Mutating a nanobody against a Bacteroidota DUF2007 protein

The surface this nanobody covered on its target, a DUF2007 domain-containing protein from Bacteroidota, was mostly helical, with adjoining loops and a mix of hydrophobic and charged side chains. All structures here, and every call on whether binding went up or down, came from computation and were never checked by experiment.

Target sequence: MTDYIKIFEGNFITVQLIKSRLEEIGINPVIKDENESGRLSGFAGARLPEVFVHKSEEEKARPIIESIQNETEA

Starting nanobody: EVQLLESGGGEVQPGGSLRLSCAASGSTVSRYLMSWYRQAPGKQREWVSTILRSGSTVYAESVKGRFTISRDNAKNTLYLQMSSLRAEDTAVYYCARIDLSSYYDYDEPGYWGQGTLVTVKP

Predicted starting complex, target first:
Amino acid sequence: MTDYIKIFEGNFITVQLIKSRLEEIGINPVIKDENESGRLSGFAGARLPEVFVHKSEEEKARPIIESIQNETEA
Amino acid sequence: EVQLLESGGGEVQPGGSLRLSCAASGSTVSRYLMSWYRQAPGKQREWVSTILRSGSTVYAESVKGRFTISRDNAKNTLYLQMSSLRAEDTAVYYCARIDLSSYYDYDEPGYWGQGTLVTVKP
């Protein structure tokens, strides 16, 4: 996807919050989560979920992500 | 020493409502991310909702608009208000404390309750 960029990679709950907040302002992110992180299956070393947005939406998306990171890290 | 005890499960008709409670001891619910998970018969346990320290909430798509997570800090208790219940909501519901400091276990709660059964009957 040459027009989409990864803007976040992190834990499942933070990714779900980012998705929700971006959708509220009309951005539809693409979530790449190969490990079904919403389910507790036994595994280790799993890759973190990733959030992608169209590059035209990057400037609107990044401040929202920064706000969420501060909120989940507190 | 941290203990989470769920209650409020039971049988309910489709379209009905139910409120689950999770009484915590040894841990303050407002100081951690607190979540509900559920496990239907024959399925893997799945995330339902999380309330952040700030009070912000996030929901699985399958329950958005029907379930509300909340907490009462004075009672050290987490709640899940469920409405418009459907057959697919039948599951054992678990309260969990999430430890986001664990980089390698990003969906693995540090503490679990024992579960409370919700059955939505036709």
């Amino acid at each position: 996807m040459t027009d989409y960029i990864k803007i976040f990679e992190g834990n499942f709950i933070t990714v779900q919050l980012i998705k929700s907040r971006l959708e509220e302002i009309g951005i539809n992110p693409v979530i790449k989560d190969e490990n079904e992180s919403g389910r507790l299956s036994g595994f280790a070393g799993a890759r973190l979920p990733e959030v992608f947005v169209h590059k035209s939406e990057e400037e609107k998306a990044r401040p929202i992500i920064e706000s969420i990171q501060n909120e989940t890290e507190a | 020493e941290v203990q989470l005890l769920e209650s409020g499960g039971g049988e309910v008709q489709p379209g009905g409502s139910l409120r689950l409670s999770c009484a915590a001891s040894g841990s303050t619910v407002s100081r951690y991310l607190m979540s509900w998970y559920r496990q239907a018969p024959g399925k893997q346990r799945e995330w339902v909702s999380t309330i952040l320290r700030s009070g912000s909430t996030v929901y699985a798509e399958s329950v958005k608009g029907r379930f509300t997570i909340s907490r009462d800090n004075a009672k050290n208790t987490l709640y899940l208000q469920m409405s418009s219940l459907r057959a697919e909501d039948t599951a054992v519901y678990y309260c969990a404390r999430i430890d986001l400091s664990s980089y390698y276990d990003y969906d693995e709660p540090g503490y679990w309750g024992q579960g409370t059964l919700v059955t939505v009957k036709p």

Residues are numbered sequentially along each chain, without an antibody numbering scheme. Each round was built on, and compared with, the best sequence so far, called the working design.

Round 1 changed serine 56 to tyrosine and aspartate 107 to histidine, and predicted binding was essentially unchanged. In CDR2, Ser56 had hydrogen-bonded to target Arg21 and Glu71. Tyr56 instead lay against target Leu17, Arg21 and Glu24 and bonded to Ser20 and Glu24, possibly an even trade. In CDR3, His107 touched target Phe12 as the aspartate had. Neither mutation was kept.

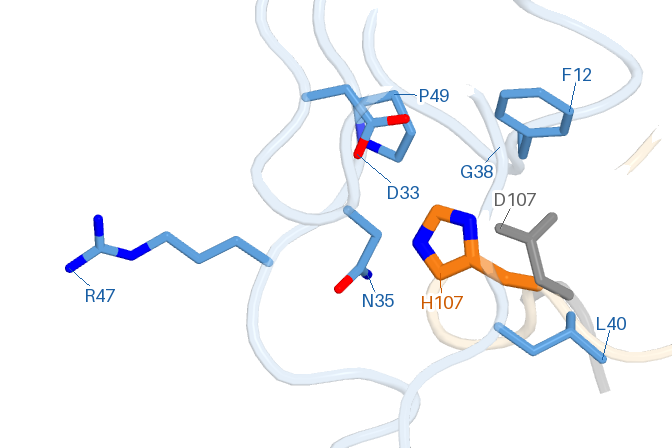
Aspartate 107 to histidine, with the old side chain gray, the new one orange and target residues, including Phe12 and Leu40, blue. Throughout, dashed lines are the polar contacts of just the one model drawn; the text follows the consensus of the predictions, so the two can differ.

Round 2, threonine 50 to asparagine, was expected to reduce affinity sharply and was discarded. Thr50 in CDR2 had rested on target Ile13. The mutant could not be placed reliably, so its contacts were unknown, but a polar amide plausibly made a poor neighbor for that hydrocarbon side chain.

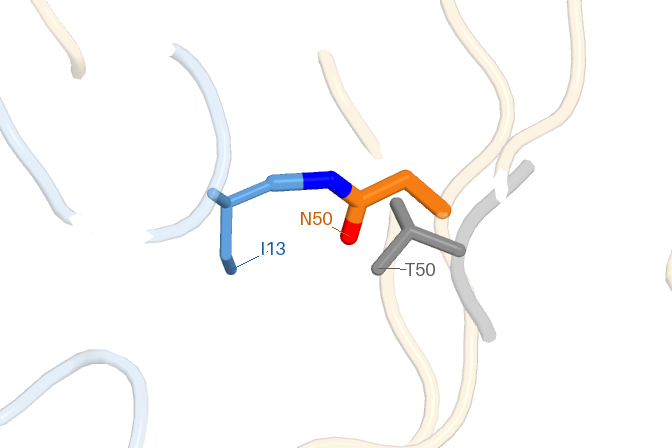
Threonine 50 to asparagine, shown with target Ile13.

In round 3, leucine 52 to phenylalanine improved predicted binding. Leu52 in CDR2 had contacted target Glu71 and Thr72, whereas the ring reached target Ile13 and Leu17 while retaining Thr72. The larger, flat side chain probably covered hydrophobic surface that leucine had missed. Phe52 entered the working design.

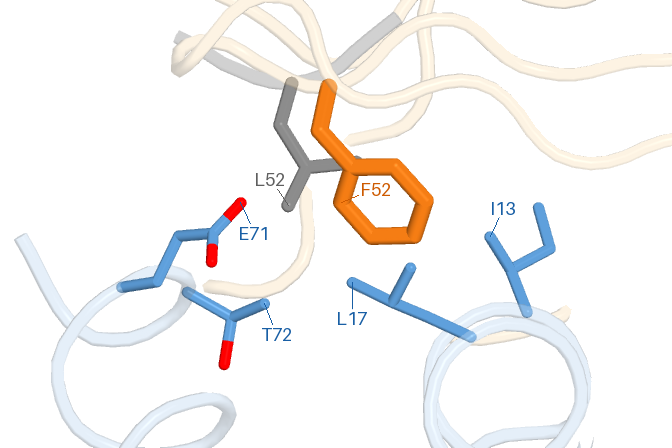
Leucine 52 to phenylalanine, with target Ile13, Leu17, Glu71 and Thr72.

Round 4 paired serine 35 to threonine with serine 56 to lysine, and predicted binding was reduced. Either residue at CDR1 position 35 only grazed target Ile13. Lys56 touched target Leu17, but gave up the serine's hydrogen bonds and brought a positive charge near target Arg21. That looked the likelier cause, although the mutations were not separated. Both were dropped.

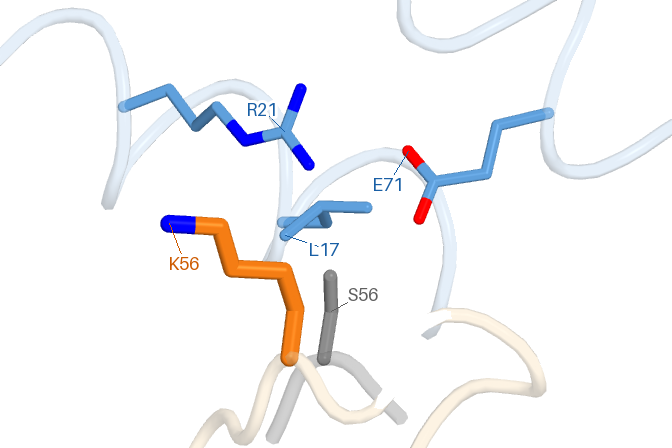
Serine 56 to lysine, with target Leu17, Arg21 and Glu71.

Tyrosine 32 to histidine and serine 54 to lysine, in round 5, left predicted binding about the same. CDR1 position 32 had no lasting contact with the target in either form. Lys54 in CDR2 still leaned on target Glu71 but lacked the serine's hydrogen bond to it, and framework Tyr37 lost touch with target Leu40. The pair was not adopted.

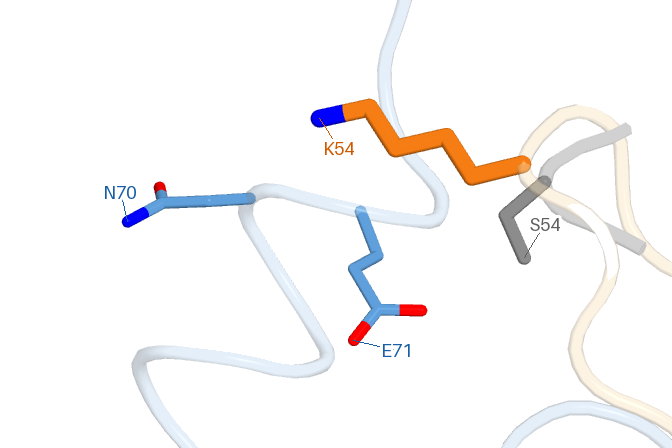
Serine 54 to lysine, beside target Asn70 and Glu71.

Round 6 combined serine 56 to glycine with tyrosine 106 to aspartate and was expected to reduce affinity. Without a hydroxyl, Gly56 lost the bonds to target Arg21 and Glu71. Tyr106 in CDR3 had covered target Asn11 and Leu48, while the short, charged aspartate merely brushed Asn11. Either loss could have mattered, and the working design stood.

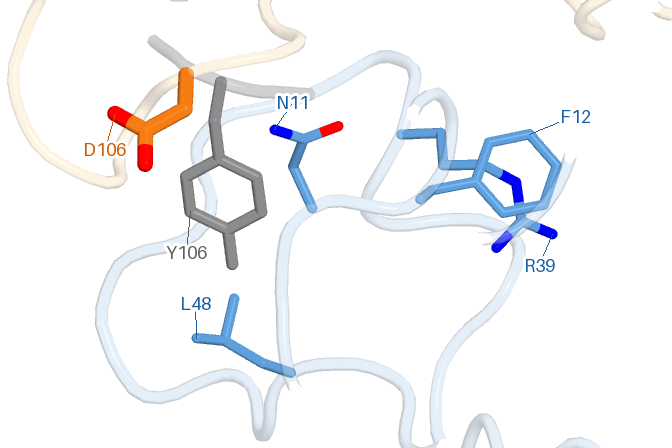
Tyrosine 106 to aspartate, with target Asn11, Phe12, Arg39 and Leu48.

Round 7 combined threonine 50 to alanine with aspartate 105 to asparagine and was expected to enhance affinity. Ala50 kept the contact with target Ile13, binder Leu33 now joined it there, and binder Phe52 gained target Thr14. A smaller side chain may have let its neighbors settle closer. CDR3 position 105 made no persistent contact before or after, but removing its charge could also have contributed. Both mutations were carried forward.

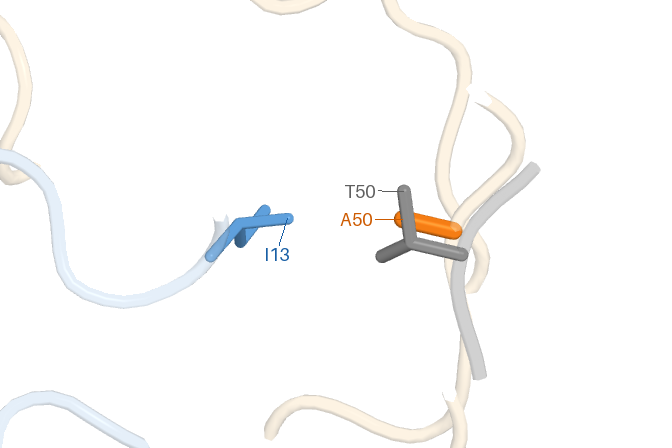
Threonine 50 to alanine, next to target Ile13.

In round 8, phenylalanine 52 to serine reduced predicted binding and was rejected. The ring had spanned target Ile13, Thr14, Leu17 and Thr72. With serine the nanobody shifted, and both Ser52 and the backbone of binder Arg53 hydrogen-bonded to target Glu71. Those polar gains apparently could not replace the lost hydrophobic packing.

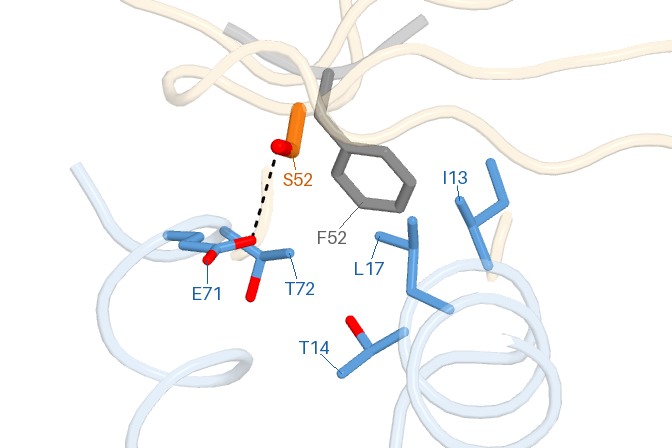
Phenylalanine 52 to serine, with target Ile13, Thr14, Leu17, Glu71 and Thr72.

Round 9 changed arginine 53 to lysine and serine 54 to lysine, with no real effect on predicted binding. Arg53 had bonded to the backbone of target Glu73, while Lys53 only skimmed target Glu73 and Ala74. Lys54 replaced the serine's bond to target Glu71 with one to the backbone of Asn70. This polar edge seemed tolerant of rearrangement, and neither mutation was retained.

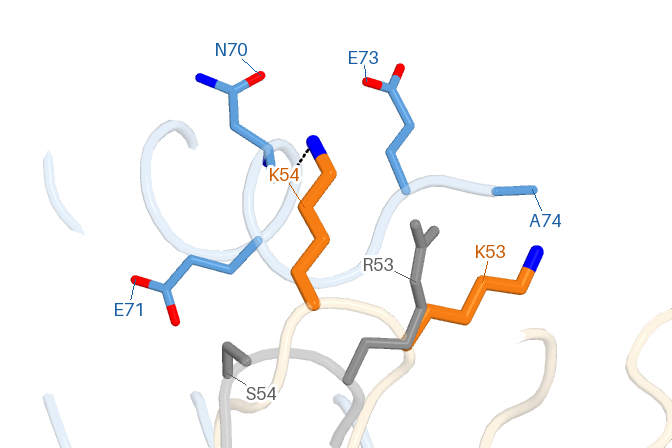
Arginine 53 to lysine and serine 54 to lysine, with target Asn70, Glu71, Glu73 and Ala74.

After leucine 100 to glutamine in round 10, predicted binding was about level. This CDR3 residue lost its contact with target Asn11, the nanobody moved, and binder Tyr106 came off target Leu48. The contacts did not explain why those losses cost so little. Leu100 stayed.

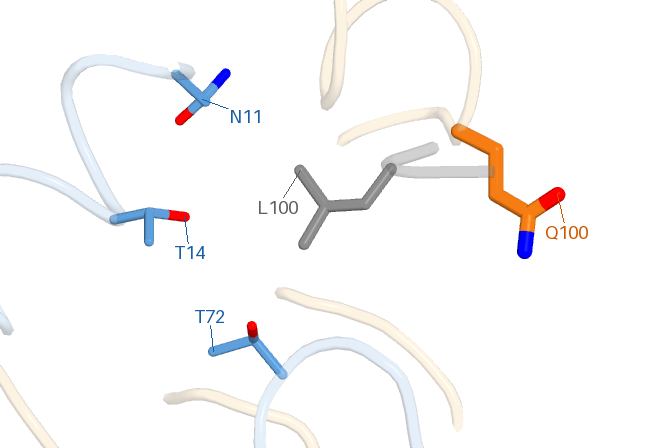
Leucine 100 to glutamine, with target Asn11, Thr14 and Thr72.

Round 11, serine 35 to arginine, lowered predicted affinity. Arginine reached target Ile13, which serine had hardly met, but binder Ala50 and Ile98 both lost their hold on that residue. The long, charged side chain seemed to displace better hydrophobic partners, and it was not kept.

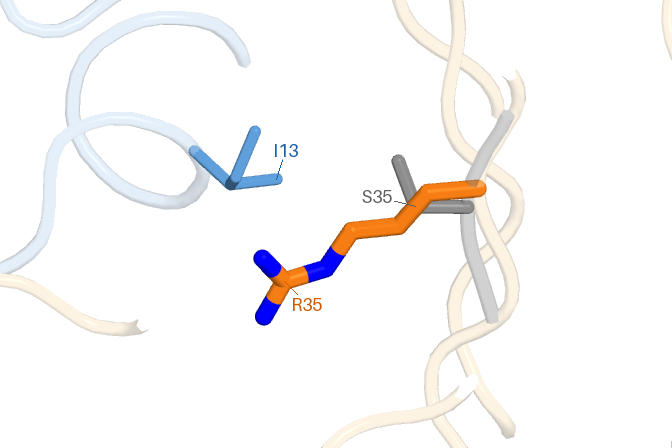
Serine 35 to arginine, beside target Ile13.

Round 12 introduced valine 58 to isoleucine and leucine 100 to histidine, and predicted binding fell steeply. Val58 in CDR2 had sat on target Gln16 and Leu17. In an altered binding orientation, Ile58 met target Ile13 and Gln16, and His100 no longer held target Asn11. Since losing that contact had been tolerated in round 10, extra bulk at position 58 was the stronger suspect, though unproven. Both were discarded.

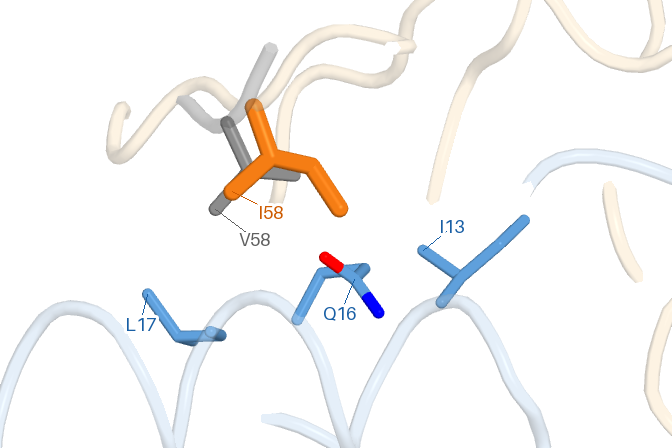
Valine 58 to isoleucine, with target Ile13, Gln16 and Leu17.

Round 13 introduced serine 54 to lysine and threonine 57 to isoleucine, and predicted binding was improved. Lys54 again traded the bond to target Glu71 for one to the Asn70 backbone. Ile57 in CDR2 lightly touched target Leu17, where threonine had made no stable contact, while binder Ser56 lost target Leu17 and its bond to Arg21. Lys54 had appeared in two neutral pairs, which hinted at a role for Ile57 or the combination, but the contacts gave no clear explanation. Both joined the working design.

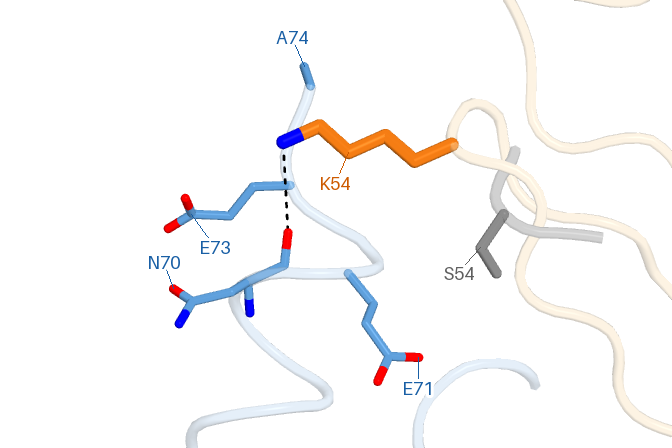
Serine 54 to lysine, with target Asn70, Glu71, Glu73 and Ala74.

In round 14, alanine 50 to threonine plus valine 58 to isoleucine was expected to reduce affinity greatly. Thr50 still touched target Ile13, and Ile58 added it to the valine's partners, target Gln16 and Leu17. However, binder Leu33 lost target Ile13, and binder Lys54 its bond to target Asn70. Crowding around target Ile13 was a plausible cause, and a salt bridge from framework Glu61 to target Lys19 evidently did not compensate. The pair was dropped.

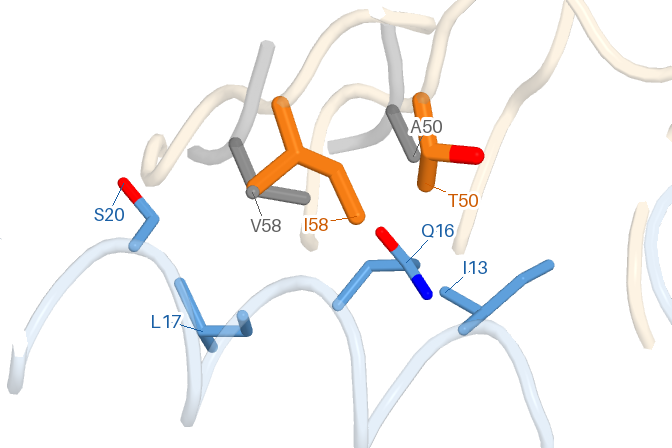
Alanine 50 to threonine and valine 58 to isoleucine, with target Ile13, Gln16, Leu17 and Ser20.

Alanine 50 to tryptophan and phenylalanine 52 to methionine, in round 15, severely reduced predicted binding. Both original residues had pressed against target Ile13, and no trustworthy placement emerged for the mutant. Tryptophan may have been too large for the space, and losing the ring at position 52 may have added to the cost. Neither was kept.

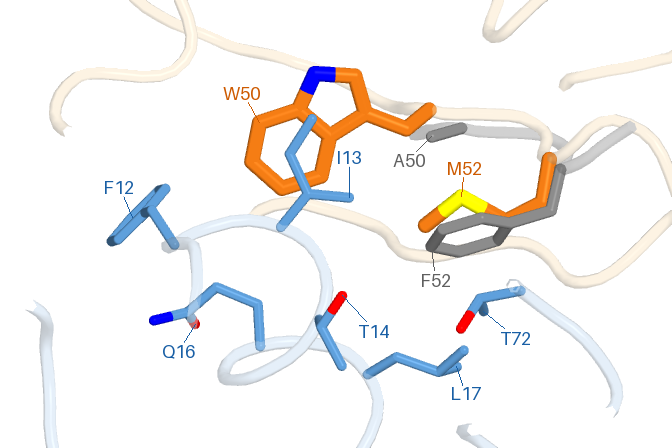
Alanine 50 to tryptophan and phenylalanine 52 to methionine, with target residues including Phe12, Ile13, Leu17 and Thr72.

Round 16 changed phenylalanine 52 to leucine and tyrosine 106 to leucine, and predicted binding was much reduced. Leu52 held target Thr72 but not Ile13 or Leu17, mirroring round 3. Tyr106 had by then been lying on target Arg39 and Leu40, whereas Leu106 scarcely reached target Leu48. New contacts elsewhere, including binder Tyr37 on target Leu40, apparently did not make up for removing both rings, and the mutations were rejected.

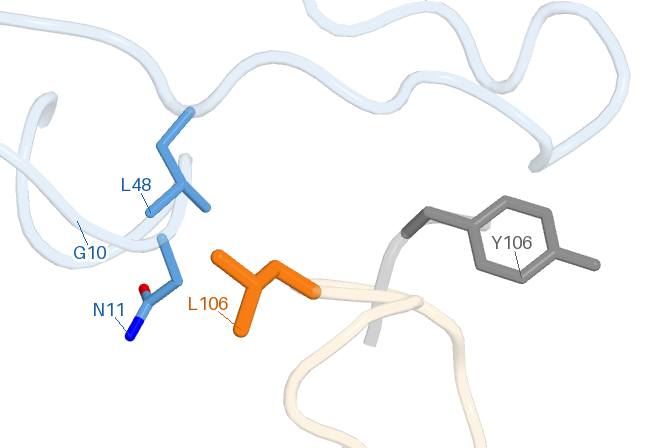
Tyrosine 106 to leucine, with the old binder overlaid on the new pose and target Gly10, Asn11 and Leu48 drawn.

The best design overall came from round 13 and carried Ala50, Phe52, Lys54, Ile57 and Asn105. Its predicted binding was far better than that of the starting nanobody, with moderate confidence in the modelled interface.

Final nanobody: EVQLLESGGGEVQPGGSLRLSCAASGSTVSRYLMSWYRQAPGKQREWVSAIFRKGSIVYAESVKGRFTISRDNAKNTLYLQMSSLRAEDTAVYYCARIDLSSYYNYDEPGYWGQGTLVTVKP

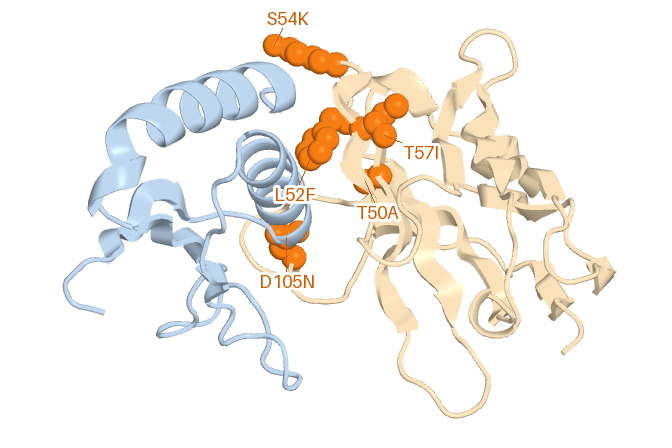
The whole final complex, with the target pale blue, the binder pale orange and side chains that differ from the start as orange spheres.

Taken together, the predictions favored a close hydrophobic fit around target Ile13 and Leu17. The clearest preference was for phenylalanine at binder position 52, supported by Leu33, Trp47, Ile98 and a small residue such as alanine at 50. Valine at 58 and tyrosine at 106 looked worth keeping, although they were only changed in pairs. At the rim, the favored design used polar side chains at binder positions 53, 54 and 56 to hydrogen-bond with target Asn70, Glu71, Glu73 and Ala74, with some freedom in their identity. The predictions argued against asparagine at 50, arginine at 35 and smaller residues at 52 and, less certainly, against tryptophan at 50, isoleucine at 58, and glycine or lysine at 56, beside target Arg21.